The target was the bacterial site-specific recombinase XerD: MVTKFQKFLEKSDLSKSTVTSYVWTINHFLTQYEKIDKENLLAYKGYLIEHFKPQTVNLRLQALNKYLEFISKERLKLKFVKVQQKTSSKMLSAMQITSS

The starting binder was a nanobody, numbered sequentially along its chain: QVKLEESGGGLVQAGGSLRLSCAASGSTSSIRLIGWFRQAPGKEREFVADISWSGKITYYADSVKGRFTIYRDNYKNTVYLQMNSLKPEDTAVYYCNARGKNGREEYWGQGTQVTVSS

The two are predicted to dock like this:
């Protein structure tokens, strides 16, 4: 299944590095979780949020959502997390309130 | 339930090598993934490498690929991180981390300091 997913991605207009990153994410998920359902996907999202920066979390979630599209389970797609700019959290939060 | 004990940290010159060990004890049959994170002063903890409990599948952060090797000794319930070609930016506390089935359990070791001098 992951090999078929890789072949599917290679037919898309995605860079080689993006294909590699997506395949890595799916293999990493499947090593820890026995099946692809909403509970396990949310648990993995929680793990990513706890241990990785928001930008990395969203890259991994994008890979998962692409895989869900590939296996025709789009209704299980995960929402992305908000990304903050590289400024202190206090300063960035103040700017976001006034700018957005 | 599961206890993780790290060892093998220390002070090493840039270009040198260290091998970290993480011994797992207790209810180890529940473990699915075990590996390493690291945290440098003033920085967020970051993923380094992990290995499936079967020992067959490894994952590496880009920053350590080709320099670090993770492997497991099933006889001792111990996971090793061989760190070669060490750089000052590898300086951090290295934490062993184990995860159970479907993310239900997560365990951390106490950490071991690695200091790479230039």
């Amino acid at each position: 299944m992951v090999t078929k997913f890789q072949k599917f991605l290679e037919k898309s207009d995605l860079s080689k590095s993006t294909v590699t990153s997506y395949v890595w994410t799916i293999n990493h998920f499947l090593t820890q979780y026995e099946k692809i359902d909403k509970e396990n996907l949310l648990a993995y999202k929680g793990y990513l949020i706890e241990h990785f920066k928001p930008q990395t979390v969203n890259l991994r979630l994008q890979a998962l959502n692409k895989y869900l599209e590939f296996i025709s389970k789009e209704r299980l797609k995960l929402k992305f997390v908000k990304v903050q700019q590289k400024t202190s959290s206090k300063m960035l939060s103040a700017m976001q309130i006034t700018s957005s | 339930q599961v206890k993780l004990e790290e060892s093998g940290g220390g002070l090493v010159q840039a270009g040198g090598s260290l091998r970290l060990s993480c011994a797992a004890s207790g209810s180890t049959s529940s473990i699915r993934l075990i590996g390493w994170f690291r945290q440098a002063p003033g920085k967020e903890r970051e993923f380094v490498a992990d290995i499936s409990w079967s020992g067959k599948i490894t994952y590496y952060a880009d920053s350590v690929k080709g320099r670090f090797t993770i492997y497991r000794d099933n006889y001792k319930n111990t996971v090793y991180l061989q760190m070669n070609s060490l750089k000052p930016e590898d300086t951090a506390v290295y934490y062993c981390n184990a995860r159970g089935k479907n993310g239900r359990e997560e365990y951390w070791g106490q950490g071991t300091q690695v200091t790479v001098s230039s």

All structures and changes in binding described here were computed predictions, not laboratory measurements.

## Round 1: positions 57 and 101

The binder received methionine in place of Ile57 in CDR2 and arginine in place of Lys101 in CDR3. Ile57 had grazed the target's Thr31, and Lys101 its Gln32 and Glu34. Predicted affinity improved over the starting design, making this the running best. Met57 packed against the target's Asn27, while Arg101 formed a salt bridge with Glu34, against which both it and the binder's Asn102 now packed. Either substitution could have been responsible.

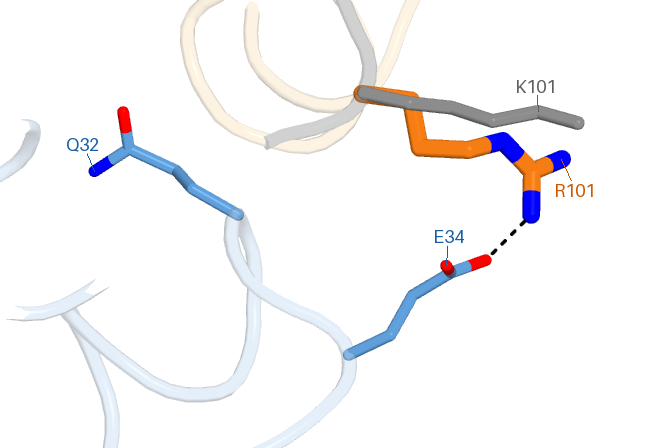
Arginine in place of Lys101 beside Gln32 and Glu34, with the old side chain gray, the new one orange and target residues blue. These views use one predicted model apiece and draw its polar contacts as dashes; a bond that most other predictions lack is treated as absent in the text.

## Round 2: positions 33 and 52

Threonine went in place of Leu33 in CDR1, and glycine in place of Ser52 in CDR2. Leu33 had rested against the target's His28 and Gln32; Ser52 had brushed Thr31. The pair seemed to leave predicted affinity lower and was dropped. Thr33 lay against Thr31 and Gln32, and Gly52 still brushed Thr31. Lost nonpolar surface or a looser CDR2 might explain the decline.

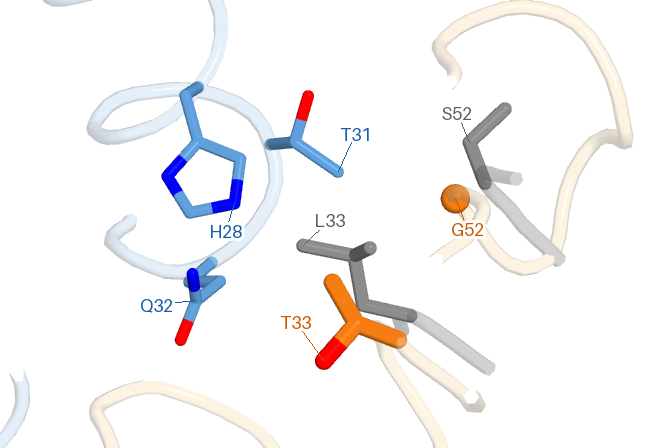
Threonine in place of Leu33 and glycine in place of Ser52, near the target's His28, Thr31 and Gln32.

## Round 3: position 33

Isoleucine was tried in place of the binder's Leu33, which lay against the target's His28 and Gln32. The variant was predicted to bind more strongly than the running best and succeeded it. Ile33 packed against Thr31 and Gln32. Threonine had reached the same partners, so the gain plausibly required both early branching and a larger, nonpolar side chain.

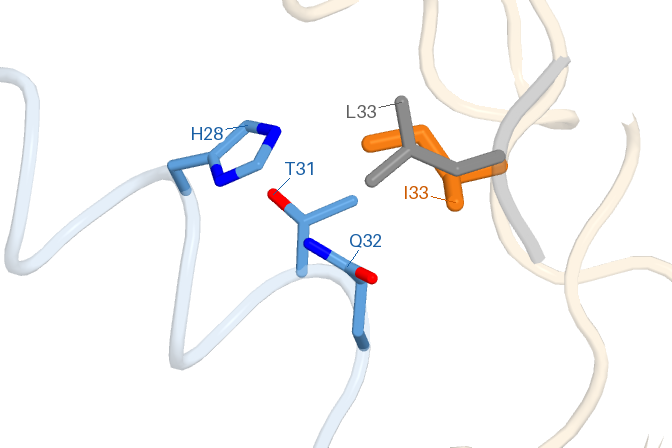
Isoleucine in place of Leu33, with the target's His28, Thr31 and Gln32.

## Round 4: position 102

Serine went in place of Asn102 in CDR3. The asparagine had shared a backbone hydrogen bond with the target's Gln32, packed against Tyr33 and Glu34, and hydrogen-bonded to Glu34's backbone and side chain. Computed affinity decreased sharply, so Asn102 stayed. Only the backbone bond to Gln32 survived, suggesting that serine was too short to engage this target loop.

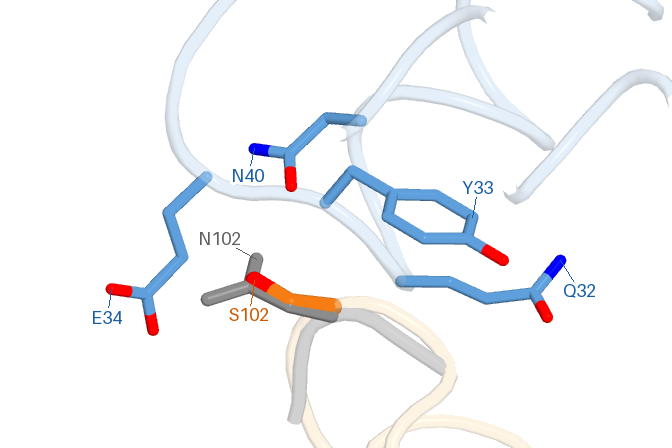
Serine in place of Asn102, with the target's Gln32, Tyr33, Glu34 and Asn40.

## Round 5: positions 59 and 104

The binder took phenylalanine in place of Tyr59 in CDR2 and lysine in place of Arg104 in CDR3. Tyr59 had packed against the target's Trp24, Asn27, His28 and Thr31, hydrogen-bonding to Thr31 and the Asn27 backbone; Arg104 had no stable partner. The pair was expected to raise affinity and became the running best. Phe59 kept the packing with Trp24, Asn27 and His28 but neither hydrogen bond, and Lys104 formed a salt bridge with the target's Glu39. This round alone could not divide the credit.

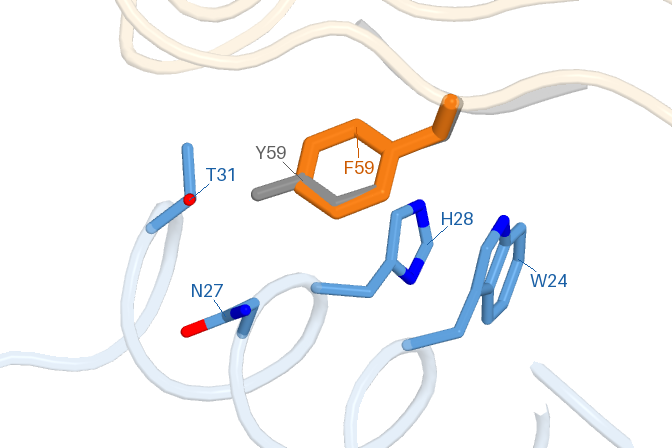
Phenylalanine in place of Tyr59, with the target's Trp24, Asn27, His28 and Thr31.

## Round 6: positions 33 and 103

Tyrosine went in place of both Ile33 and, in CDR3, Gly103. Ile33 had packed against the target's Thr31 and Gln32, while Gly103 had skimmed its Gln32 and Tyr33. Predicted affinity declined steeply from the running best, and both were discarded. No reliable binding arrangement emerged. Either bulky ring might have crowded the interface.

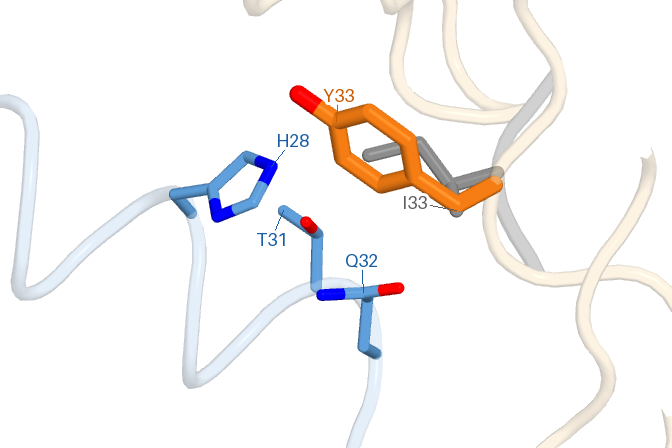
Tyrosine in place of the binder's Ile33, near the target's His28, Thr31 and Gln32.

## Round 7: position 99

Asparagine was tried in place of Arg99 in CDR3, which had hydrogen-bonded to the target's Gln32 and lain against its Tyr47. It seemed to leave modelled affinity far lower, and arginine remained. Asn99 only grazed those residues, probably lacking the reach that let arginine pack and donate a hydrogen bond at once.

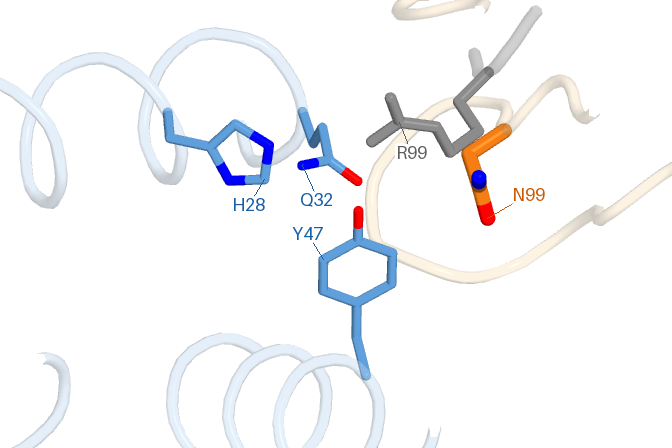
Asparagine in place of Arg99, with the target's His28, Gln32 and Tyr47.

## Round 8: position 59

Leucine went in place of the binder's Phe59, whose ring sat against the target's Trp24, Asn27 and His28. The variant was predicted to bind far less strongly than the running best and was set aside. It could not be placed convincingly on the target. Leucine is also hydrophobic, so this patch apparently wanted a broad, flat ring.

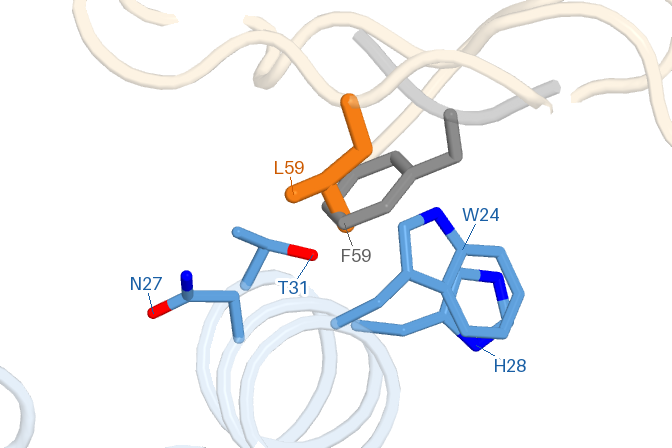
Leucine in place of Phe59, near the target's Trp24, Asn27, His28 and Thr31.

## Round 9: position 33

The binder received glutamate in place of Ile33, its contact with the target's Thr31 and Gln32. Predicted affinity decreased greatly, so isoleucine stayed. The complex had no dependable arrangement. A carboxylate is costly to strip of water, and this site probably offered little compensation.

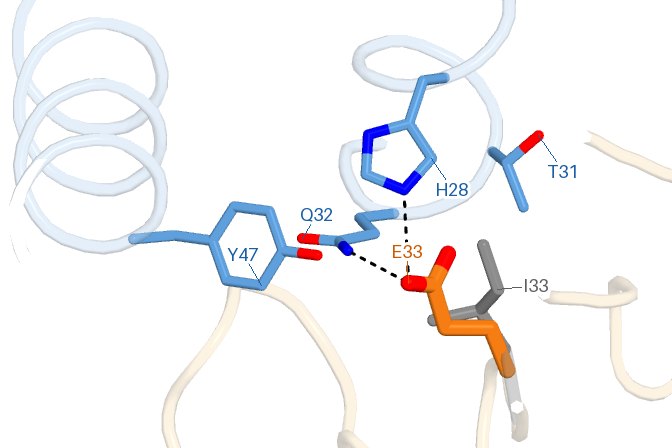
Glutamate in place of Ile33, near the target's His28, Thr31, Gln32 and Tyr47.

## Round 10: positions 50 and 102

Asparagine went in place of Asp50 in CDR2, and methionine in place of Asn102. Asp50 had hydrogen-bonded to the target's His28; Asn102 had engaged Gln32 through Glu34 and, by now, Asn40. The pair was expected to lower affinity severely and was rejected. The binder's placement was uncertain. Methionine cannot reproduce asparagine's side-chain hydrogen bonds, though losing the charge at 50 may also have mattered.

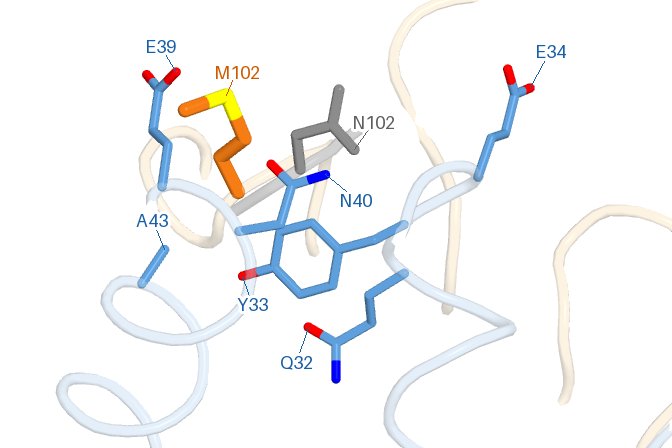
Methionine in place of Asn102, near the target's Gln32, Tyr33, Glu34, Glu39, Asn40 and Ala43.

## Round 11: positions 101 and 102

The binder took lysine in place of Arg101, salt-bridged to the target's Glu34, and aspartate in place of Asn102, hydrogen-bonded to that same residue. Predicted affinity showed no real departure from the running best, which was retained. Lys101 kept the packing and salt bridge. Asp102 kept its bonds to the Gln32 and Glu34 backbones and its packing with Tyr33 and Asn40, but put a negative charge near Glu34; the binder's Lys104 also lost its bridge to Glu39. Aspartate's asparagine-like shape perhaps preserved what mattered most.

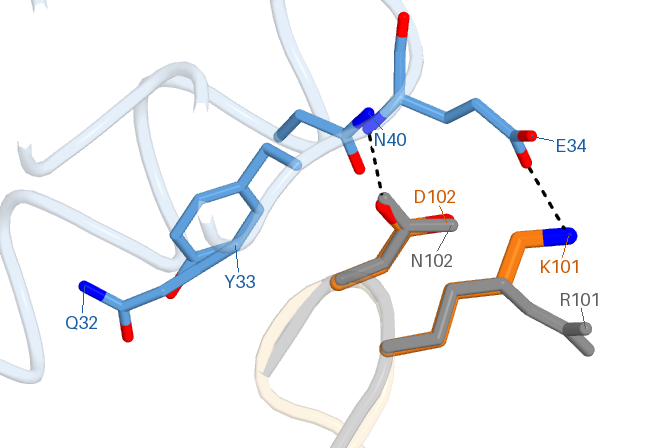
Aspartate in place of Asn102 and lysine in place of Arg101, with the target's Gln32, Tyr33, Glu34 and Asn40.

## Round 12: positions 33 and 59

Leucine returned in place of Ile33, which had touched the target's Thr31 and Gln32, and tyrosine in place of Phe59, which had touched Trp24, Asn27 and His28. Together they appeared to leave predicted affinity much lower and were dropped. Leu33 shifted back to His28 and Gln32, and Tyr59 regained both hydrogen bonds. The binder's Arg99 gained a bond to the target's Tyr33, while framework Phe47 lost contact with Trp24. Poorer packing may have outweighed the added bonds.

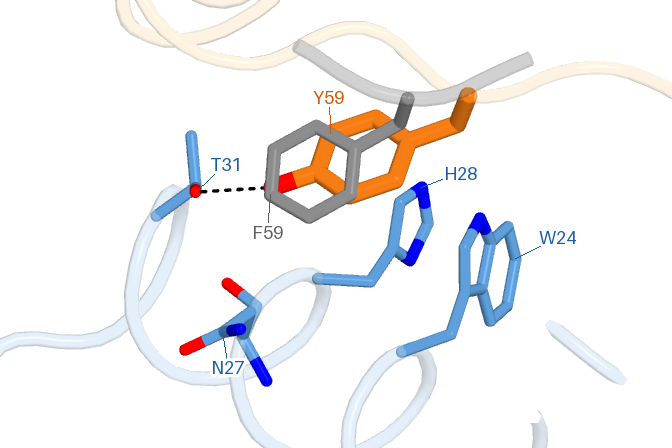
Tyrosine in place of Phe59, beside the target's Trp24, Asn27, His28 and Thr31.

## Round 13: position 59

Tyrosine alone went in place of the binder's Phe59, against the target's Trp24, Asn27 and His28. The variant was modelled as binding less strongly than the running best, so phenylalanine stayed. Tyr59 again bonded to Thr31 and the Asn27 backbone, and framework Arg45 gained a bond to the target's His51. Burying the hydroxyl perhaps cost more than its bonds repaid. The steeper fall in round 12 suggested that leucine had added its own penalty.

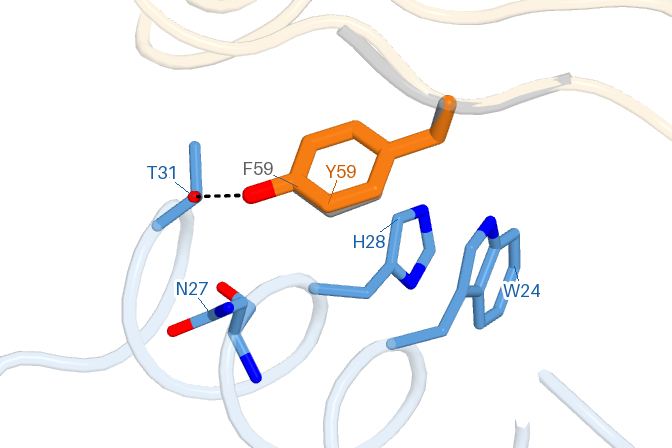
Tyrosine alone in place of Phe59, with the target's Trp24, Asn27, His28 and Thr31.

## Round 14: positions 57 and 102

Glutamine went in place of Met57, which had leaned on the target's Asn27, and methionine in place of Asn102, which had engaged Gln32 through Glu34 and Asn40. Computed affinity decreased markedly, and neither was kept. Gln57 merely brushed Asn27 and Thr31, while Met102 touched only Glu39. Losing the hydrogen bonds at 102 was a plausible cause, though glutamine's share was unknown.

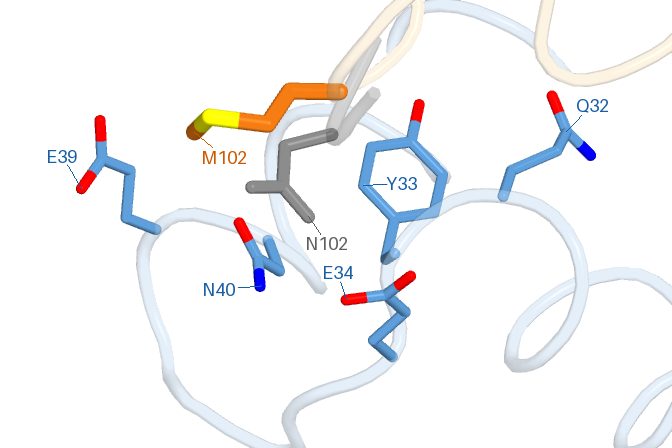
Methionine in place of Asn102, with the target's Gln32, Tyr33, Glu34, Glu39 and Asn40.

## Round 15: position 59

Valine was tried in place of the binder's Phe59, which had covered the target's Trp24, Asn27 and His28. It was expected to lower affinity greatly and was discarded. Val59 touched the target's Trp24, His28 and Phe52, and the interface rearranged. The binder's Phe47 left Trp24 and Phe52 for His51, and its Ile33 lost Thr31; its Met57 reached Trp24, and its Asp50 bonded to the target's Tyr47. The ring had probably helped hold the binder in register.

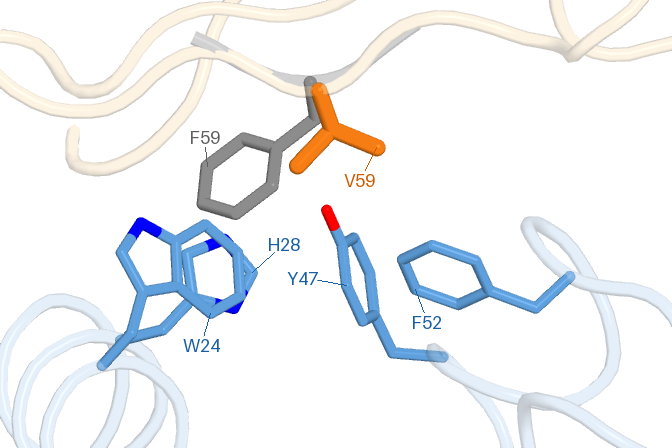
Valine in place of Phe59, with the old binder laid onto the new pose and the target's Trp24, His28, Tyr47 and Phe52 drawn.

## Round 16: positions 99 and 102

The binder received tyrosine in place of Arg99, which had contacted the target's Gln32 and Tyr47, and lysine in place of Asn102, which had engaged Gln32 through Glu34 and Asn40. Predicted affinity fell far below the running best, and both were rejected. No trustworthy arrangement emerged. Both positions had already proved sensitive, so either substitution might have sufficed.

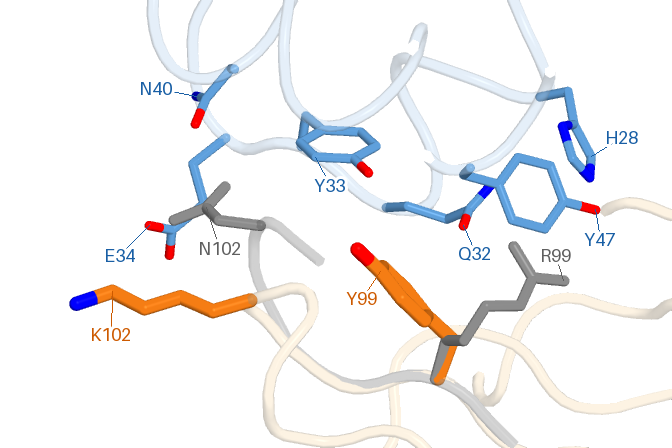
Lysine in place of Asn102 and tyrosine in place of Arg99, laid onto the earlier design's pose beside the target's His28, Gln32, Tyr33, Glu34, Asn40 and Tyr47.

## The overall best design

The round 5 design, carrying Ile33, Met57, Phe59, Arg101 and Lys104, had a confidently modelled interface and was predicted to bind far better than the start: QVKLEESGGGLVQAGGSLRLSCAASGSTSSIRIIGWFRQAPGKEREFVADISWSGKMTFYADSVKGRFTIYRDNYKNTVYLQMNSLKPEDTAVYYCNARGRNGKEEYWGQGTQVTVSS

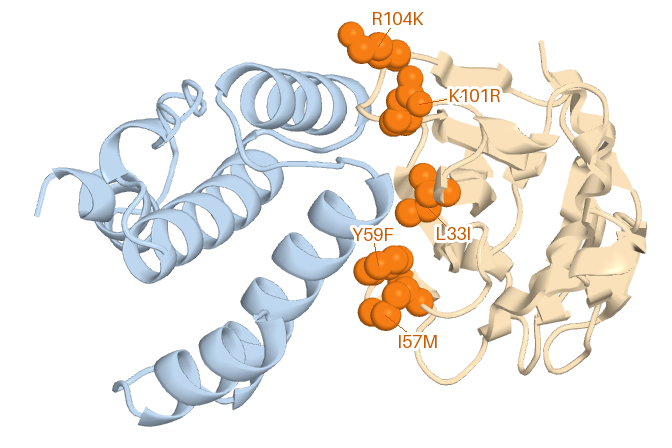
The whole final complex, with the target pale blue, the binder pale orange and side chains differing from the start as orange spheres.

## What the predictions favored

Along the target helix spanning Trp24 to Gln32, the predictions favored close nonpolar packing. Binder position 59 did best with phenylalanine, worse with tyrosine despite its hydrogen bonds, and far worse with leucine or valine. Position 33 preferred isoleucine to leucine and strongly disfavored glutamate.

In CDR3, they favored long Arg99 reaching the target's Gln32 and Tyr47, and Asn102 hydrogen-bonding to Gln32 and Glu34. Shortening either was costly. Aspartate at 102 was tolerated alongside Lys101, whereas methionine and lysine there appeared only in poorly faring pairs.

Positive binder residues at 32, 101 and 104 complemented the target's Glu34 and Glu39, although their individual value, like that of Met57, was not isolated. The binder's Asp50 bonded to His28, and its framework Phe37, Phe47 and Trp108 covered the target's Trp24, His51 and Phe52. Overall, the predictions favored side chains of the right shape and reach over simply adding hydrogen bonds.